# Design review: a minibinder for an archaeal NYN domain-containing protein

The starting design is a 66-residue, three-helix minibinder modelled against an archaeal NYN domain-containing protein.

Target sequence: MTLFAEHPYNRVMVFIDYRNIYEGCRFFEEYLGMDLFRLTQILVGTRDLIGAYIFDGKLPSSGGGDATVRMHNKFREQGFRVIARESLAIRDGKVVQKEVDVSLACEMLEHALLNHFDVAIVISGDRDFVPAMQKVQAAGKRVEVAAFEDVYNEECKRVADIYYLLDDIPFLILSNPSDAGEGPYE

Starting design: MSKEELKKLFREVIKITRKTAKEMTEEKGMEFREVAHNFPELIKDEEDRKKFKKYKKSLKEYRKSQ

This is the structural model for those sequences.
């Protein structure tokens, strides 16, 4: 039994800090990758997904044939809104991480204040988002967080209404097609 | 535990958790979110469950030593 009555928090928006989860998928000094589409499906569950965002910084030399651009387009085909400052990446080398962090925080808080969701799922362990998470909670919304332990700040876990440890679902890690499964969970 | 032993255990746990997730969602109709929250207890085989718990403990210790 909790202090608060049960409340149907059904409208979910997802905000993915790509760099954080990419770094968290560094196991044994290898970057293994994670199935973000399936991760999003798992974390949302039977709730109503209102929108899903991926925030990423860019390499200064990004072009139309760049692997990063192809990856972002694949995410868009899956239904993600990818926010990446393509032209700004060249001018924002060192600052690119700051701009991505600010973009995520502003997008999340704006949607909260406009009452577009009941739950924000932040896929990042970066403590820089804690002030924005608390403002979302002050607006009467829930904040859930997910990250790998290695990139998971304890303050994020403490502030979140629910936290998920991605180390507990390693089958979404694309370390080896054989080890990750003989295909996706079909 | 050595780095190589932990990597081997990690690969085993990926297979164990994948199998369990498939069973729970396909056979029991559980949501994946539900599976993710209940992983140690949903692993039917006791030896596999022990491997999962050992993996989590050993990974935490390995990362602390970094």
């Amino acid at each position: 039994m909790t202090l608060f009555a049960e409340h149907p928090y059904n409208r979910v928006m997802v905000f993915i800090d790509y760099r954080n989860i990419y770094e968290g998928c560094r196991f044994f000094e290898e970057y293994l990758g994670m199935d973000l589409f399936r991760l999003t499906q798992i974390l949302v569950g039977t709730r109503d997904l209102i929108g899903a965002y991926i925030f990423d910084g860019k390499l200064p030399s990004s072009g139309g044939g760049d692997a990063t651009v192809r990856m972002h387009n694949k995410f868009r085909e899956q239904g993600f809104r990818v926010i990446a400052r393509e032209s700004l990446a060249i001018r924002d080398g060192k600052v690119v991480q700051k701009e991505v962090d600010v973009s995520l925080a502003c997008e999340m808080l704006e949607h909260a204040l406009l009452n577009h969701f009941d739950v924000a799922i932040v896929i990042s362990g970066d403590r820089d988002f804690v002030p924005a998470m608390q403002k979302v909670q002050a607006a009467g919304k829930r904040v859930e967080v997910a990250a790998f332990e290695d990139v998971y700040n304890e303050e994020c876990k403490r502030v979140a209404d629910i936290y998920y440890l991605l180390d507990d679902i390693p089958f979404l890690i694309l370390s080896n097609p054989s080890d990750a499964g003989e295909g996706p969970y079909e | 535990m050595s780095k190589e032993e932990l990597k081997k255990l990690f690969r085993e746990v990926i297979k164990i958790t994948r199998k369990t997730a498939k069973e729970m969602t396909e056979e029991k109709g559980m949501e994946f979110r539900e599976v993710a929250h209940n992983f140690p207890e949903l692993i039917k085989d006791e030896e596999d469950r022990k491997k999962f718990k050992k993996y989590k403990k050993s990974l935490k210790e390995y990362r602390k030593s970094q």

Binder helix 1 lies across a hydrophobic surface that includes target F27, F28, P170 and F171. Helix 2 and the preceding loop reach target I42, L43, T46 and Y164. On helix 3, K56 and R63 form salt bridges with target D168 and D167, respectively.

All structures and binding effects here are computed and would need confirming by experiment. Each candidate is compared with the parent sequence, the best design up to that point.

## K56F

Against the parent sequence, K56F is computed to be negative for binding. Binder K56 pairs with target D168, and phenylalanine offers that carboxylate no countercharge. The lost salt bridge is a plausible cause, although the candidate cannot be placed reliably on the target. K56 stays.

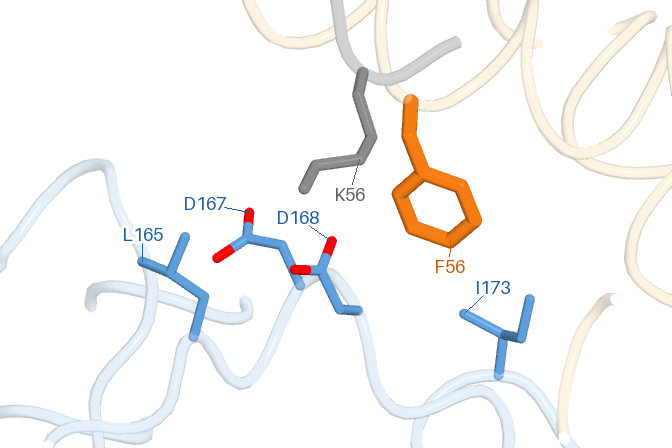
K56F beside target L165, D167, D168 and I173, with the old side chain gray, the new one orange and target residues blue. Throughout, dashed lines are the polar contacts of just the one model drawn; the text follows the consensus of the predictions, so the two can differ.

## F52N

Carrying F52N, the binder is expected to attach less firmly. The F52 ring on helix 3 rests against target D168. The smaller, polar asparagine may leave that packing unfilled, but its own contacts are uncertain. F52 is kept.

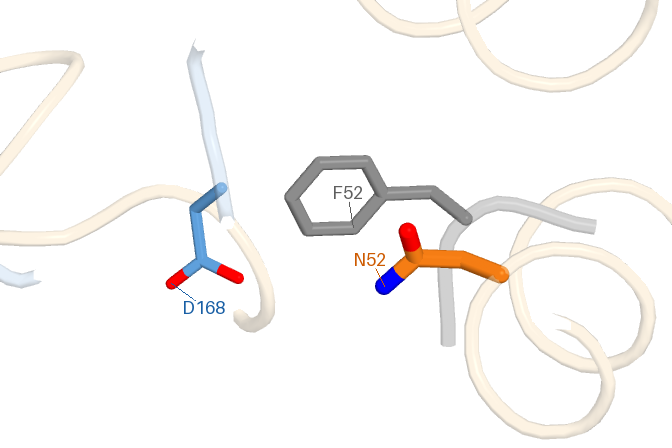
F52N with target D168.

## T17N+F39V

T17N+F39V shows a predicted loss in affinity. In the parent sequence, T17 on helix 1 meets target P170 and F171, while F39 on helix 2 also meets F171. Packing around that ring may suffer, but no dependable bound structure emerges, and neither change can be blamed alone. Both are dropped.

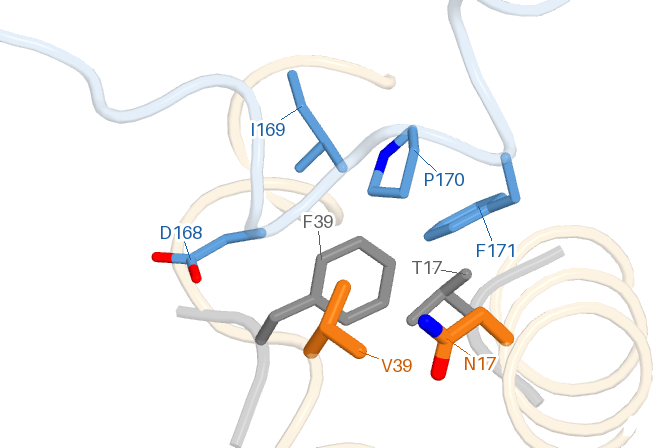
T17N+F39V with target D168, I169, P170 and F171.

## T17I

Introducing T17I lowers the modelled affinity. Isoleucine might seem suited to the nonpolar target P170 and F171, yet the binder's placement becomes uncertain. The site may prefer threonine's size and shape, though the contacts do not settle this. T17 stays.

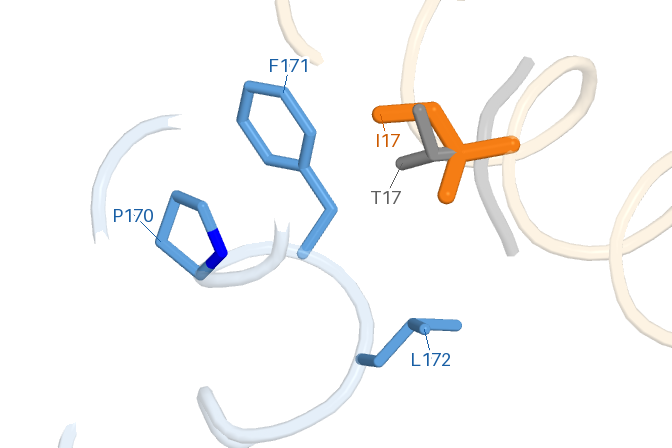
T17I near target P170, F171 and L172.

## E31Q+L59V

This candidate is predicted to bind about as tightly as the parent sequence. Loop residue E31 touches target G45 and hydrogen-bonds to target T46, whereas Q31 has no lasting partner. On helix 3, L59 only grazes target F27 and D167, while V59 sits against F27. The effects may cancel, or both may be small. Neither change is adopted.

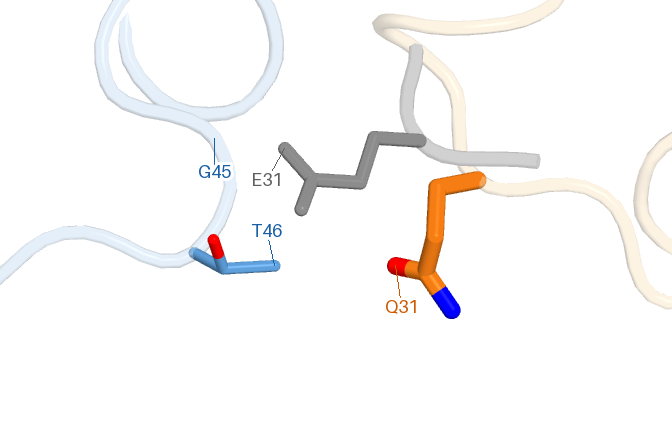
E31Q beside target G45 and T46.

## F39M

Introduce F39M and the computed binding improves. The helix 2 side chain shifts its contact from target F171 to target D168, and nearby binder A36 now meets target I169. Flexible methionine may let the helix settle better than a rigid ring does. F39M enters the parent sequence.

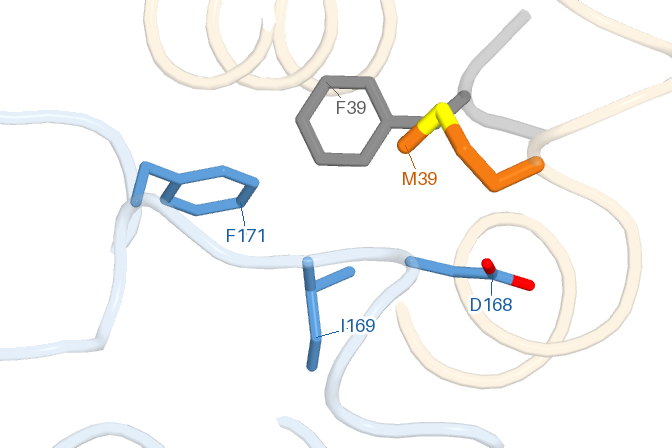
F39M with target D168, I169 and F171.

## K22H+Y62L

K22H+Y62L is computed to be positive for binding. Position 22 on helix 1 makes no consistent target contact in either form. On helix 3, Y62 merely brushes target F27 and F28, whereas L62 rests on F27, and binder L59 gains contact with target D167. Leucine may fit this aromatic patch better, but its contribution is not isolated. Both changes carry forward.

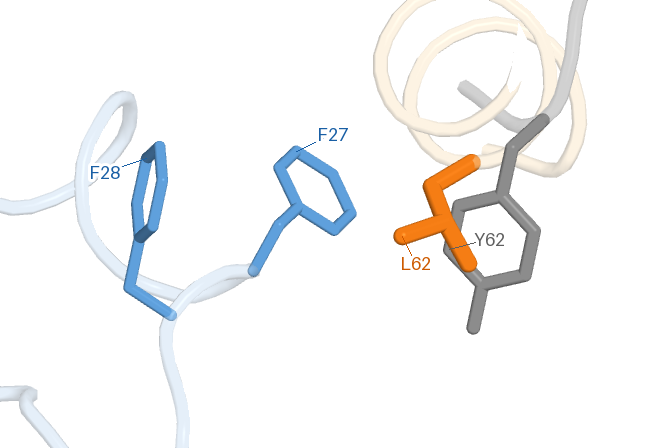
Y62L beside target F27 and F28.

## R18E

With R18E, the binder is expected to attach more firmly. R18 on helix 1 lies against target F171 but also puts a positive charge near target R38. Glutamate keeps the F171 contact and reverses that charge, so relief of repulsion is a likely explanation. Elsewhere, binder K7 replaces binder R11 as the salt-bridge partner of target E30. R18E joins the parent sequence.

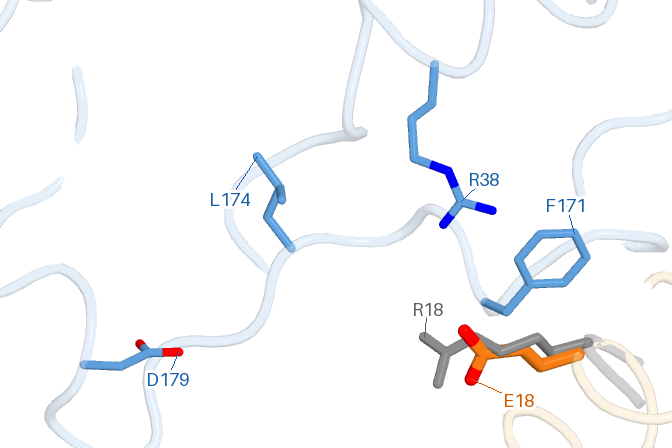
R18E among target R38, F171, L174 and D179.

## A36F+M39K

A36F+M39K shows a large predicted loss in affinity. On helix 2, F36 extends alanine's contact with target I169 to target I42 and F171. However, K39 gives up methionine's contact with target D168, as do binder P40 and F52. The larger ring may displace the helix, or lysine may suit the packed site poorly. Neither change is kept.

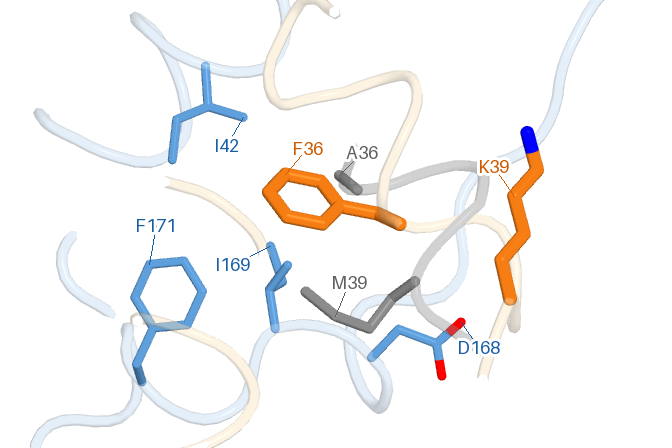
A36F+M39K with target I42, D168, I169 and F171.

## I14R

Introducing I14R lowers the predicted affinity. I14 on helix 1 covers target P170 and F171. Arginine still reaches both and adds hydrogen bonds to the target backbone at P170 and I173. Those bonds may not repay the cost of putting a charge on a hydrophobic surface. I14 stays.

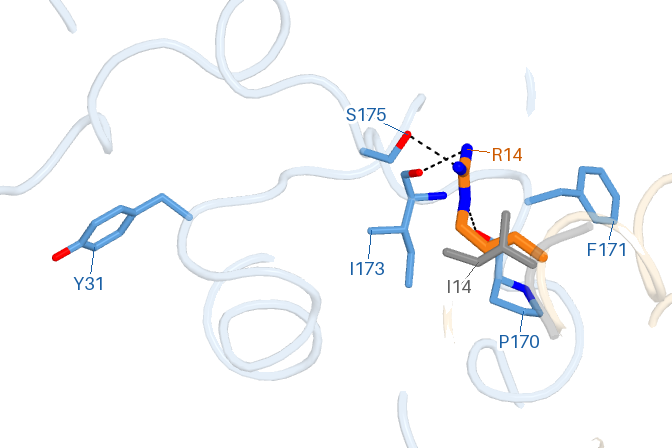
I14R among target Y31, P170, F171, I173 and S175.

## F32I

The F32I candidate is modelled to bind about as tightly as the parent sequence. Both side chains lean on target I42 from helix 2, suggesting that this contact does not require an aromatic ring. The parent sequence keeps F32.

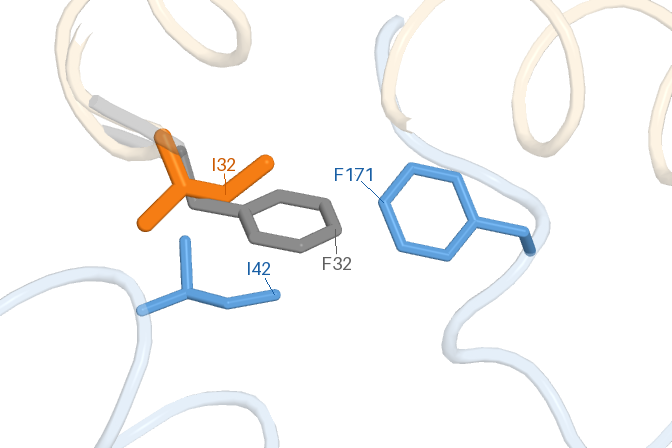
F32I near target I42 and F171.

## R33Y+F52I

Introduce R33Y+F52I and the computed binding declines steeply. On helix 2, Y33 preserves arginine's packing with target L43 and Y164 and removes a like charge near target R47, but loses the hydrogen bond to Y164. I52 no longer holds against target D168. That echoes the F52N result, although either change could drive the decline. Both are dropped.

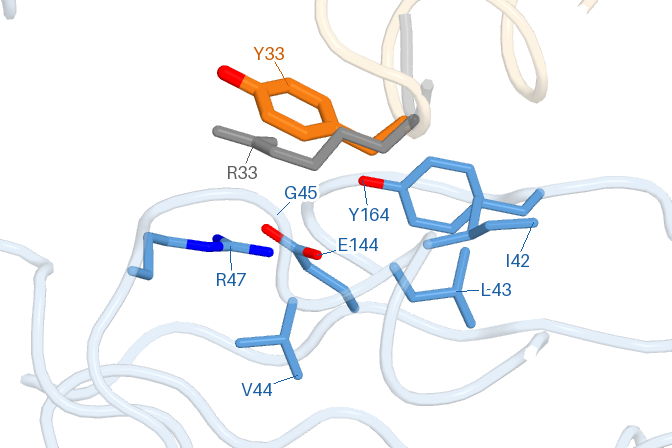
R33Y with target I42, L43, R47 and Y164 and their neighbours.

## M39K+R63I

Against the parent sequence, M39K+R63I is computed to be strongly negative for binding. K39 again fails to engage target D168 despite its opposite charge. I63 still touches target F27, but loses arginine's salt bridge to target D167 and hydrogen bond to the backbone of target E149. Loosening the hold on both adjacent aspartates may explain the size of the loss. The parent sequence stands.

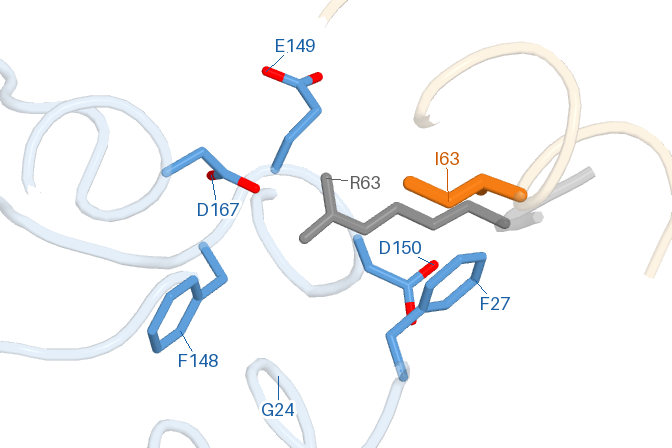
R63I among target G24, F27, F148, E149, D150 and D167.

## H37K

Carrying H37K, the binder is expected to attach with roughly equal firmness. Lysine keeps this helix 2 position against target Y164 and also reaches target I162, with no evident benefit from the extra contact. H37 is retained.

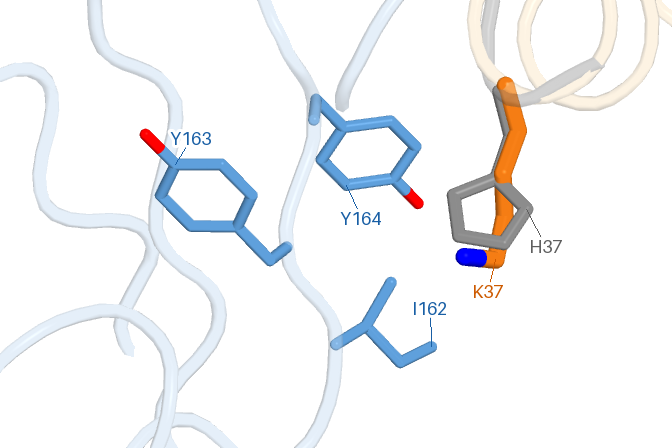
H37K beside target I162, Y163 and Y164.

## R63I

R63I alone shows a predicted loss in affinity. Isoleucine lies against target F27, E149 and D150 but cannot reproduce arginine's salt bridge or hydrogen bond, which probably accounts for the cost. The loss is smaller than with M39K+R63I, implying that M39K does harm of its own. R63 stays.

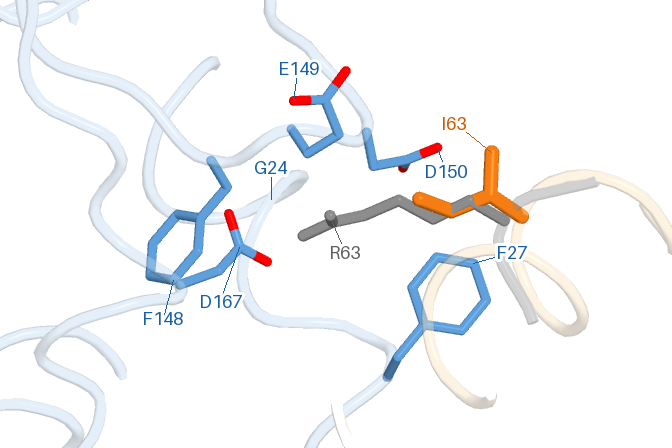
R63I with target G24, F27, F148, E149, D150 and D167.

## The design with R18E+K22H+F39M+Y62L

The best design overall carries R18E+K22H+F39M+Y62L. It is predicted to bind far better than the starting design, and its interface is modelled with confidence.

Final sequence: MSKEELKKLFREVIKITEKTAHEMTEEKGMEFREVAHNMPELIKDEEDRKKFKKYKKSLKELRKSQ

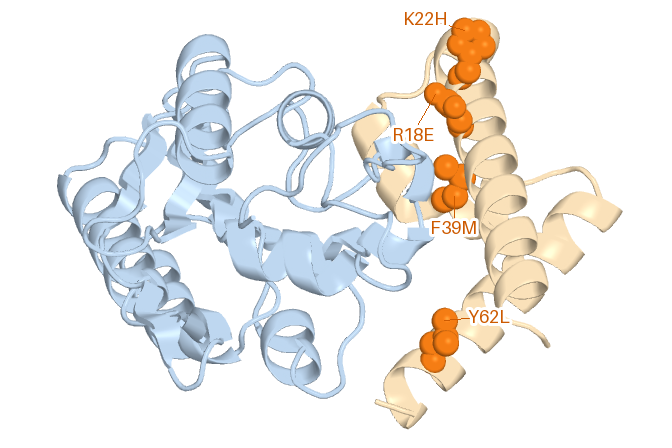
The whole final complex, with the target pale blue, the binder pale orange and side chains that differ from the start as orange spheres.

## What this target wants from a binder

The predictions favor a close hold on target D167 and D168: positive charges at binder positions 56 and 63 for salt bridges, with methionine at 39 and phenylalanine at 52 for packing. Over target P170 and F171, they favor nonpolar isoleucine at binder position 14 and small threonine at 17, with glutamate preferred to arginine at 18, near target R38.

Binder L6, F10 and L59 supply hydrophobic cover for target F27 and F28. Binder H22 and L62 are supported only as a pair, and neither is a steady contact in the final complex. Binder R33 hydrogen-bonds to target Y164 and is prudent to keep, while position 32 tolerates isoleucine and 37 tolerates lysine.

The predictions argue against positive charge at binder positions 14, 18 and 39, hydrophobic replacements at 56 and 63, a bulkier residue at 17 and loss of the ring at 52. Added contacts alone are a poor guide to predicted affinity on this surface.